Reading a minibinder interface on a DUF4440 protein

A tyrosine stands out on the strands that form this binding site, offering both an aromatic ring and a hydroxyl group. It belongs to the target, a DUF4440 domain-containing protein from Mycolicibacterium sp. P9-64.

Target sequence: MQRHECRRCRHEREAHSMKGDLVEEQANGDQVRAVLDRWLAAFNAKDSKTLFSLYDPETVYANSGSGRMDGVEGLRPWYEAVFKDRSLCVLFKEETLFEVNGLALIAGKFHFRYLQADGSHRPGGCGRVALLFREDEDGAWRLAYDIDNEAPDVLPVDFE

Starting binder, a minibinder of 91 residues: MEEDVKVEKKDNKLIVTMPDGSQAIFTVENVDELYEQHGNFYKQLGIALVELLKKRLEEDGEPISEDEILVIETLIDPDNRMKLKVYRAKQ

Computed backbone of the complex, before any changes:
């Protein structure tokens, strides 16, 4: 089996070569995009077990209307309540991706919709979200910060 | 303290400054519009970036000292992809 390069070993090499100045370079975002894709699929399927498995235990959720929630255990009742509405769906459209020193950000537009009995969708809220992921010691990426805000320049038509 | 975090605009940048002087600096288009409509979003993003990177430095055994600040700048590379530059600065 090809040995997986661990987070600490990768950063030690980078830190050594750039002593006194941390210049972070984005290699690619495919692993982080895959985690987000799994999160979106779990949200839309109301699969809370998979959803919470994608979080750093010390994750933070910050929303302008609801305040700050700390820890995956602090989020759990909130998402479990949200999942009682089986019709709720979320769409995401990426605008920005950064990856630096075991930290990654994906930011973009979101749109909530409600699946109707006839298969159509009734529009819900729109806004922007920034999702920060951390790489753990085994190289797995987990959601460590979720910041969302409604945004008047984000419209349902942006997702057509 | 989120109340003591400041958001300023300068040229084409939004600058989020923590109480200890650490900064997240976002190079943006239409800085006036983004400041007016999305200032709180960038404030929270700046807080998150500084918090997570400080935590990572501590975990890696390289915490910032009391006379240092952490500075995070957005950069656009030649392939038009956004990157972060992260460095320490002395006060």
């Amino acid at each position: 089996m090809q040995r997986h390069e661990c987070r600490r070993c990768r950063h030690e090499r980078e830190a050594h070569s750039m002593k006194g100045d941390l210049v972070e370079e984005q290699a690619n975002g495919d692993q982080v995009r895959a985690v987000l894709d799994r999160w979106l699929a779990a949200f839309n399927a109301k699969d809370s077990k998979t959803l919470f498995s994608l979080y750093d235990p010390e994750t933070v959720y910050a929303n302008s209307g609801s305040g700050r929630m700390d820890g995956v255990e602090g989020l759990r009742p909130w998402y479990e309540a949200v999942f009682k509405d089986r019709s709720l769906c979320v769409l995401f459209k990426e605008e920005t991706l950064f990856e630096v020193n075991g930290l990654a950000l994906i930011a973009g537009k979101f749109h909530f919709r409600y699946l109707q009995a006839d298969g159509s969708h009734r529009p819900g809220g729109c806004g922007r979200v920034a999702l920060l992921f951390r790489e753990d010691e085994d190289g797995a990426w987990r959601l460590a910060y979720d910041i969302d805000n409604e945004a008047p320049d984000v419209l349902p038509v942006d997702f057509e | 303290m989120e109340e003591d975090v400041k958001v300023e605009k300068k040229d084409n940048k939004l600058i989020v400054t923590m109480p200890d002087g650490s900064q997240a600096i976002f190079t943006v288009e239409n800085v006036d519009e983004l400041y007016e409509q999305h200032g709180n979003f960038y404030k929270q993003l700046g807080i998150a970036l500084v918090e997570l990177l400080k935590k990572r430095l501590e975990e890696d055994g390289e915490p910032i000292s009391e006379d240092e600040i952490l500075v995070i700048e957005t950069l656009i590379d030649p392939d038009n992809r956004m990157k972060l530059k992260v460095y320490r600065a002395k006060q």

All structures and effects described here come from computational predictions of the interface, and none has been measured.

The binder lays its first helix across the target's strands, with binder A48 against that tyrosine, Y145, while its fifth strand meets target F98 and V100. Substitutions are always in the binder. Each design is built from and compared with the reference, the best design so far, and its substitutions are carried forward only if it becomes the new reference.

1. What does L84->P do in the fifth strand? Result: It is predicted to be very helpful and becomes the reference. Proline keeps leucine's contact with target F98 but loses V100, which binder V86 picks up. As the binder shifts, its R56 hydrogen-bonds to the backbone of target E135, while its L45 and M82 leave target L105 and F98. Proline's rigid ring may favor this new seating.

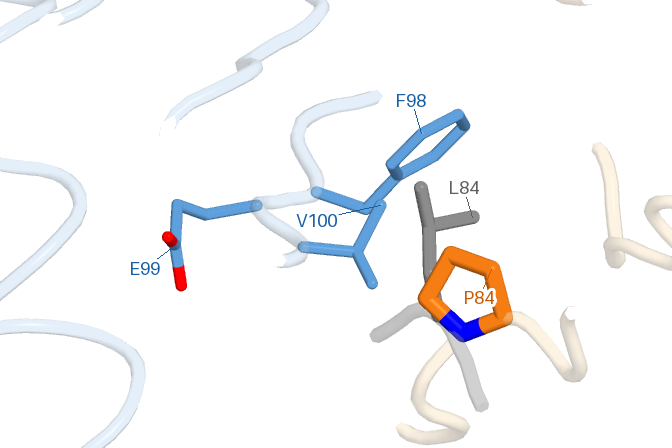
L84->P beside target F98, E99 and V100, with the old side chain gray, the new one orange and target residues blue. Each close-up shows one of several predicted models, with close polar atoms joined by dashes; the discussion ignores those that don't recur across predictions.

2. How does E59->K fare in the helix? Result: The change is predicted to be harmful. Glutamate forms a salt bridge with target R134, whereas lysine finds no lasting partner, and binder R56 loses its hydrogen bond too. A positive charge is probably unwelcome beside the arginine.

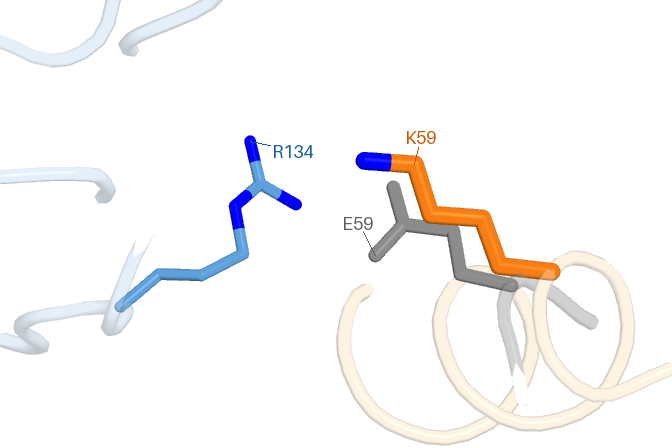
E59->K with target R134.

3. What follows from E51->Y, midway along the helix? Result: Tyrosine is predicted to be very harmful. Glutamate pairs with target R68 in the reference, but the variant cannot be placed reliably on the target. The bulky ring may fit poorly here.

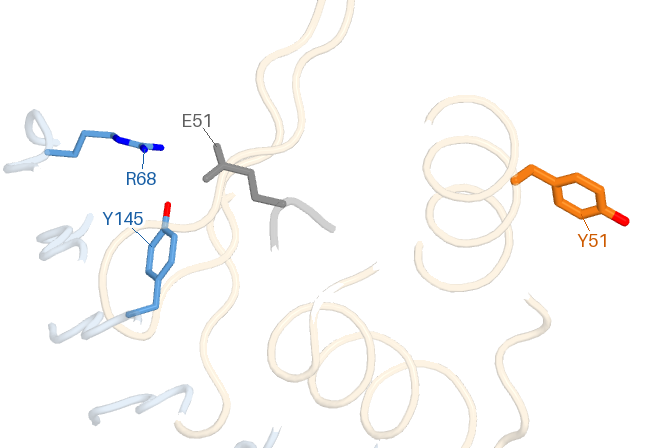
E51->Y overlaid on the earlier pose, with target R68 and Y145.

4. How does L49->K/I72->V, in the helix and fourth strand, compare? Result: Together they are predicted to be very harmful. L49 rests against target F98 and L132, I72 has no regular target contact, and the variant's position is uncertain. Putting a charge against a nonpolar patch is the likelier cause, though neither substitution is tested alone.

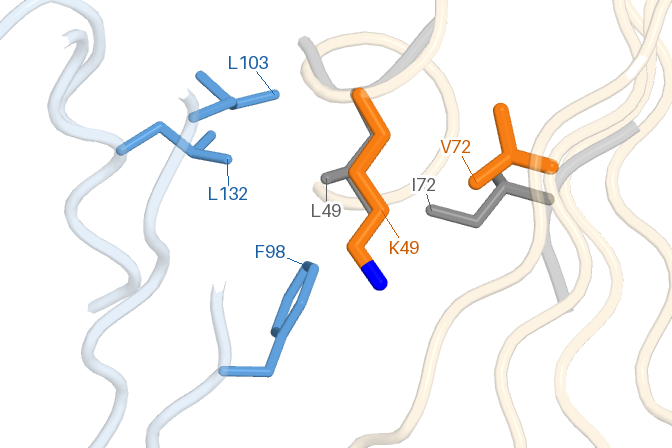
L49->K/I72->V with target F98, L103 and L132.

5. What about F41->L/L52->F/I76->E, two in the helix and one in the fourth strand? Result: The trio is predicted to be very harmful, and no dependable complex emerges. In the reference, F41 covers target R128, V129, A130 and I147, and L52 nestles among target L103, L132, A144 and Y145. I76 lies off the interface. Resizing two well-enclosed side chains may spoil the fit, and the new charge could disturb the fold.

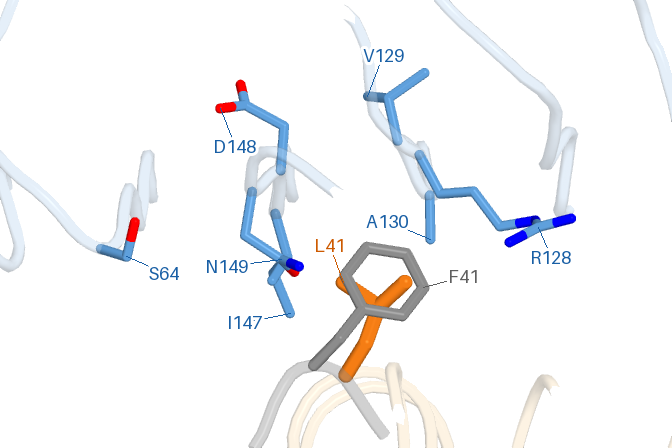
F41->L with target S64, R128, V129, A130, I147, D148 and N149.

6. What is the effect of A48->I/D77->E, in the helix and fourth strand? Result: This pair is predicted to be very harmful. Isoleucine reaches beyond target Y145 to L132 and I147, while position 77 stops grazing target E95 and T96. The binder moves, gaining contacts with target V100 and G102 but breaking its salt bridges to R68 and E58. The larger side chain may wedge the helix out of place.

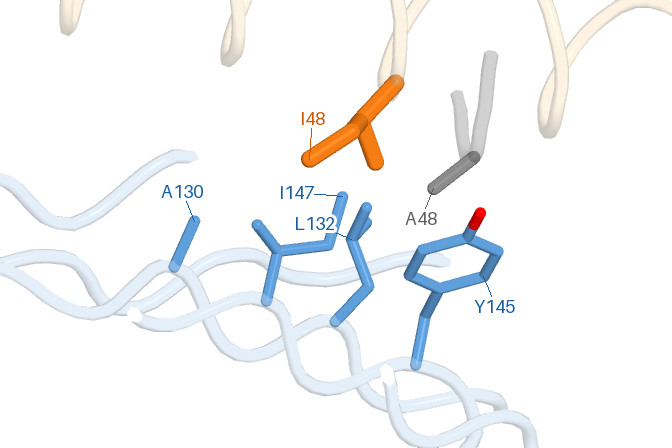
A48->I with target A130, L132, Y145 and I147.

7. How do the helix substitutions F41->L/A48->F turn out? Result: They are predicted to be very harmful, leaving the binding arrangement unresolved. Leucine could underfill the surface around target A130 and I147, and phenylalanine could crowd target Y145. Either or both may be responsible.

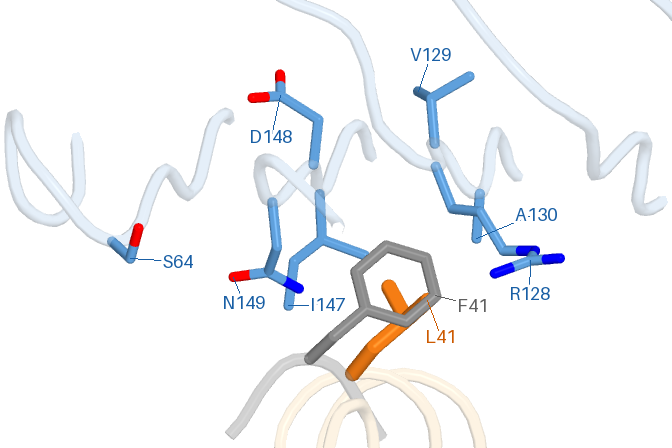
F41->L with target S64, R128, V129, A130, I147, D148 and N149.

8. What happens with D60->G, late in the helix? Result: Glycine is predicted to be very harmful, with no trustworthy placement of the binder. D60 has no persistent target contact in the reference, so contacts do not explain this. Glycine's flexibility might weaken the helix end.

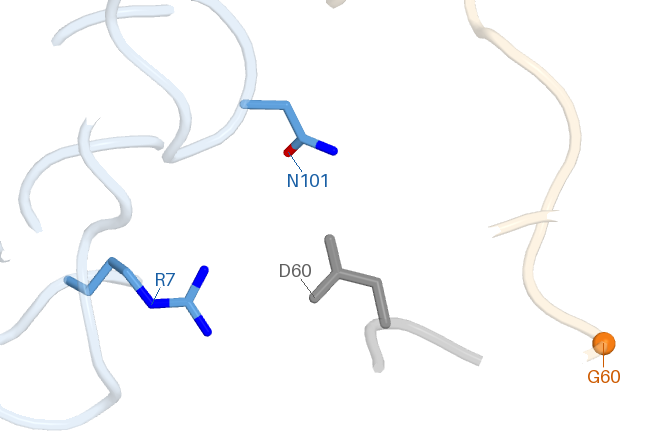
D60->G overlaid on the earlier pose, with target R7 and N101.

9. Where does Q37->L/E51->L/R81->K, in the helix and fifth strand, lead? Result: The set is predicted to be helpful and becomes the reference. L37 and K81 brush target P152 and E95, where their predecessors make no consistent contact. L51 trades the salt bridge to target R68 for a light touch on Y145, and binder L52 loses target A144. These faint contacts do not clearly account for the gain.

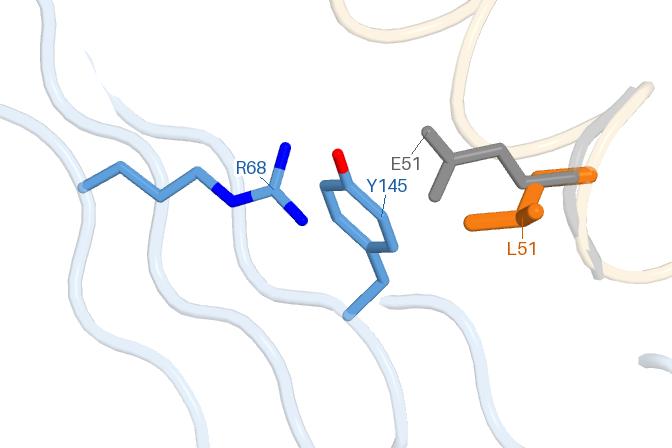
E51->L with target R68 and Y145.

10. What comes of N40->E/P84->I, in the helix and fifth strand? Result: The combination is predicted to be harmful. Position 40 loses its slight contact with target S64 and N149. Isoleucine reaches both target F98 and V100, and the shifted binder pairs its E2 with target R68. The setback despite added contacts fits a preference for proline, but E40 may share the blame.

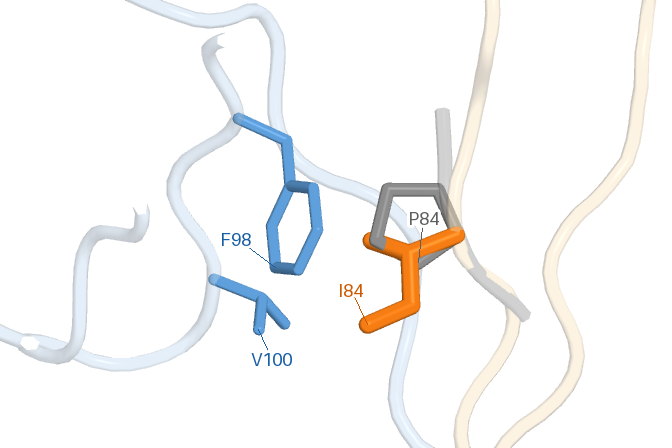
P84->I with target F98 and V100, the old binder overlaid on the new pose.

11. How does D11->G/H38->N/L53->F, in a loop and the helix, perform? Result: It is predicted to be harmless but no better, so the reference stays. Position 11 remains off the interface. Asparagine gives up histidine's hydrogen bond to target D153 and most of its contact with A151. Phenylalanine adds target M18 and V100 to L103, while binder V86 loses V100. Gains and losses may cancel.

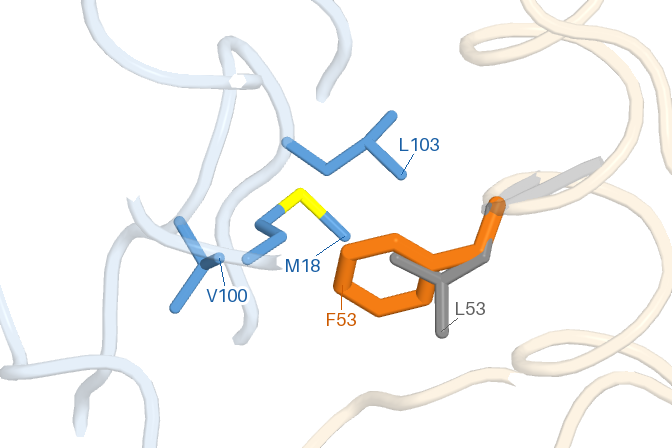
L53->F with target M18, V100 and L103, the old binder overlaid on the new pose.

12. What about K55->M/E59->N/T74->R, in the helix and fourth strand? Result: These are predicted to be very harmful, and the complex is poorly defined. Neutral side chains cannot keep the salt bridges from binder K55 to target E58 and binder E59 to target R134. Their loss is a plausible cause, as is placing arginine where T74 skims target F98.

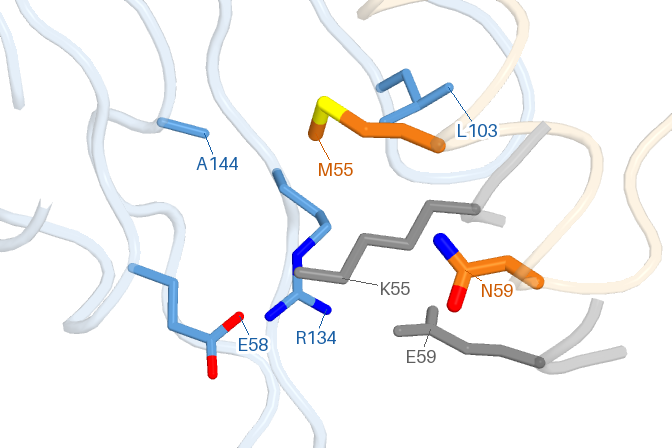
K55->M/E59->N with target E58, L103, R134 and A144.

13. How does the helix respond to A48->V/L52->I? Result: The pair is predicted to be very harmful, with no reliable docking. Both original residues contact target Y145, and L52 also meets target L103 and L132. Valine and isoleucine branch next to the backbone, which could crowd this surface and suits a helix less well.

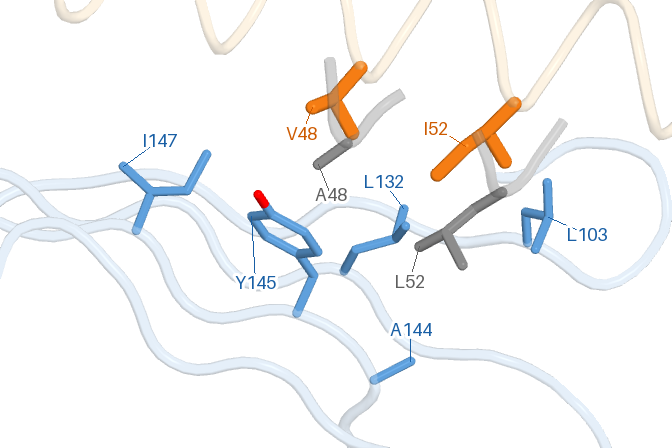
A48->V/L52->I with target L103, L132, A144, Y145 and I147.

14. What does the reversion L51->E do in the helix? Result: It is predicted to be harmless, with little change, and the reference stays. Glutamate restores the salt bridge to target R68 and hydrogen-bonds to Y145, which leucine only grazes. The cost of taking a charge out of water may offset these bonds. Design 9 therefore probably owes its gain to Q37->L, R81->K or both.

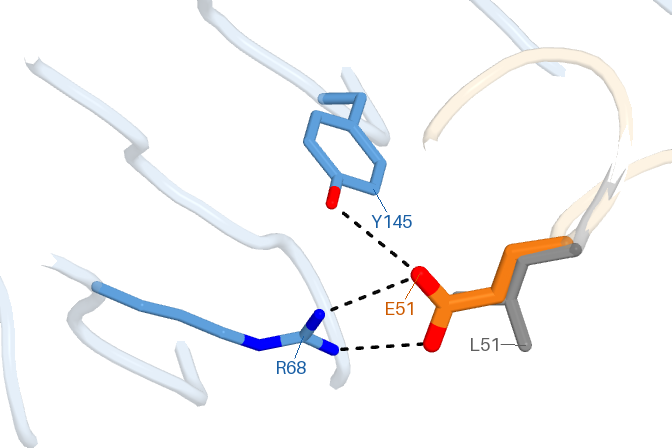
L51->E with target R68 and Y145.

15. How does K55->L/E59->I fare in the helix? Result: The two are predicted to be very harmful, and the binder's placement becomes doubtful. Neither nonpolar side chain can form the original salt bridges with target E58 and R134. As in design 12, this charged patch seems to need complementary charges.

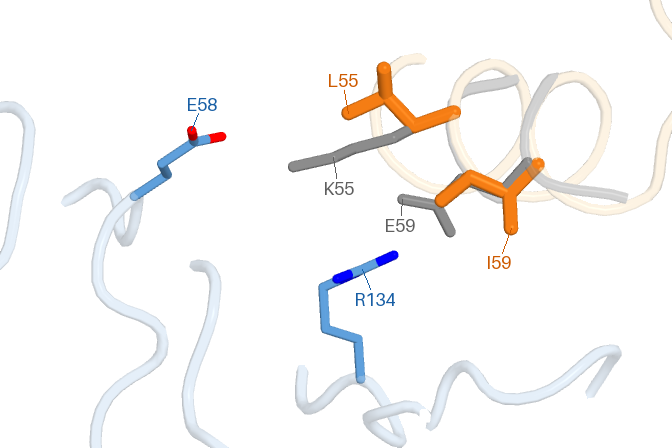
K55->L/E59->I overlaid on the earlier pose, with target E58 and R134.

16. What is the outcome of H38->K/L52->Y in the helix? Result: This design is predicted to be very harmful. Lysine replaces histidine's hydrogen bond to target D153 with a salt bridge, but sits near the positive target R128. Tyrosine keeps leucine's partners and adds a hydrogen bond to the backbone of target A144, and the binder shifts. Repulsion, extra bulk or both may outweigh the new bonds.

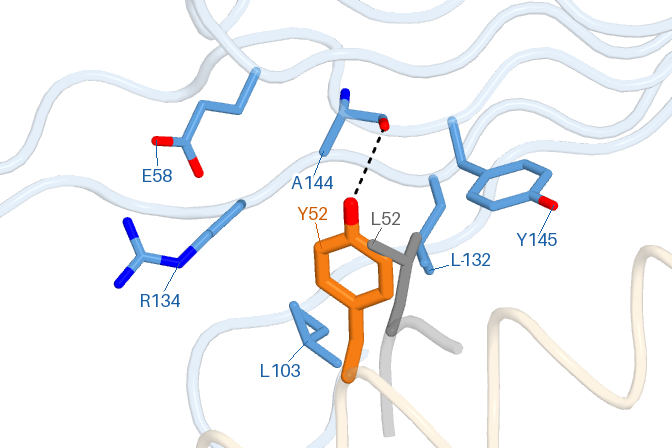
L52->Y with target E58, L103, L132, R134, A144 and Y145.

17. What follows from V28->T/L53->F, in a loop and the helix? Result: The pair is predicted to be helpful and becomes the reference. Position 28 stays away from the target, while phenylalanine spans target V100 and L103, where leucine reaches only L103. Binder L52 regains target A144 and binder D60 forms a salt bridge with target R7, although binder V86 loses V100. The ring probably covers this nonpolar patch better, but T28 may contribute.

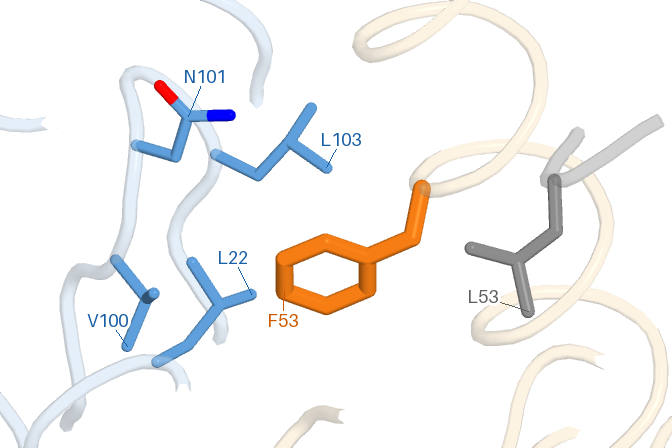
L53->F with target L22, V100, N101 and L103.

18. How does E33->D/F53->S in the helix compare? Result: It is predicted to be harmful. Aspartate withdraws a like charge from near target D153. Serine hydrogen-bonds to target N101 but abandons V100 and L103, and binder H38 and R56 lose their hydrogen bonds to target D153 and E135. A small polar group probably cannot replace the ring's packing.

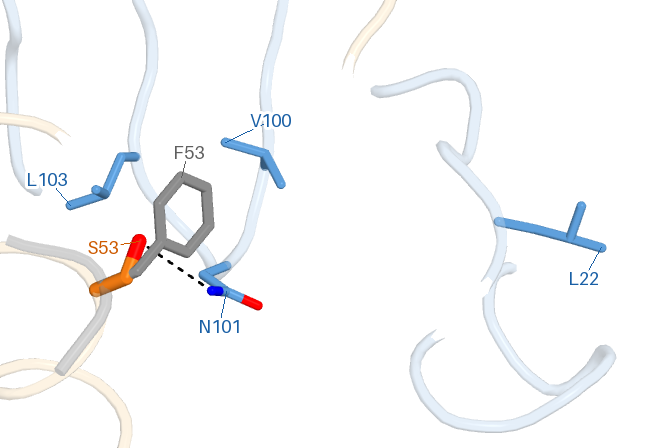
F53->S with target L22, V100, N101 and L103.

Design 17 is the best overall, carrying V28->T/Q37->L/E51->L/L53->F/R81->K/L84->P. Its interface is modelled with confidence and is predicted to be far better than the starting one.

Final sequence: MEEDVKVEKKDNKLIVTMPDGSQAIFTTENVDELYELHGNFYKQLGIALVLLFKKRLEEDGEPISEDEILVIETLIDPDNKMKPKVYRAKQ

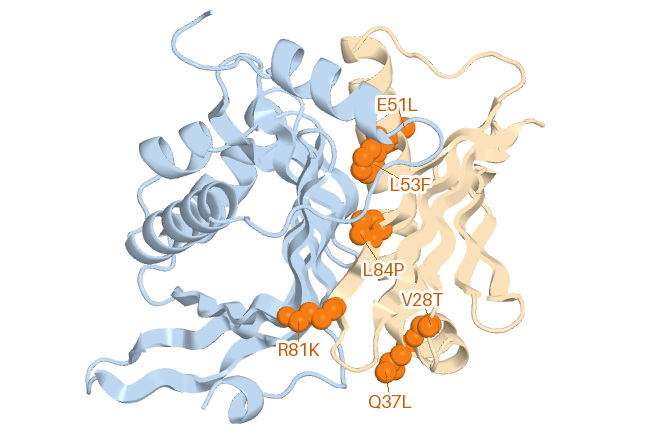
The final complex, with the target pale blue, the binder pale orange and side chains that differ from the start as orange spheres.

The predictions favor a closely fitted nonpolar helix face: aromatic F41 over target A130 and I147, small A48 against target Y145, and L52 among target L103, L132 and A144. Binder position 49 appears to suit leucine, and 53 a large nonpolar side chain over target V100 and L103. In the fifth strand, they favor P84 against target F98.

Around this core, they favor complementary polar partners: binder K55 for target E58, binder E59 for target R134, binder D60 for target R7 and binder H38 for target D153. Binder position 51 accepts glutamate or leucine.

The clearest single changes to avoid in the binder are lysine at 59, tyrosine at 51 and glycine at 60. Combined substitutions also caution against enlarging 48, shrinking 41 or 53, reshaping 52, charging 49 and neutralizing 55 and 59. Extra contacts alone do not ensure a better predicted interface.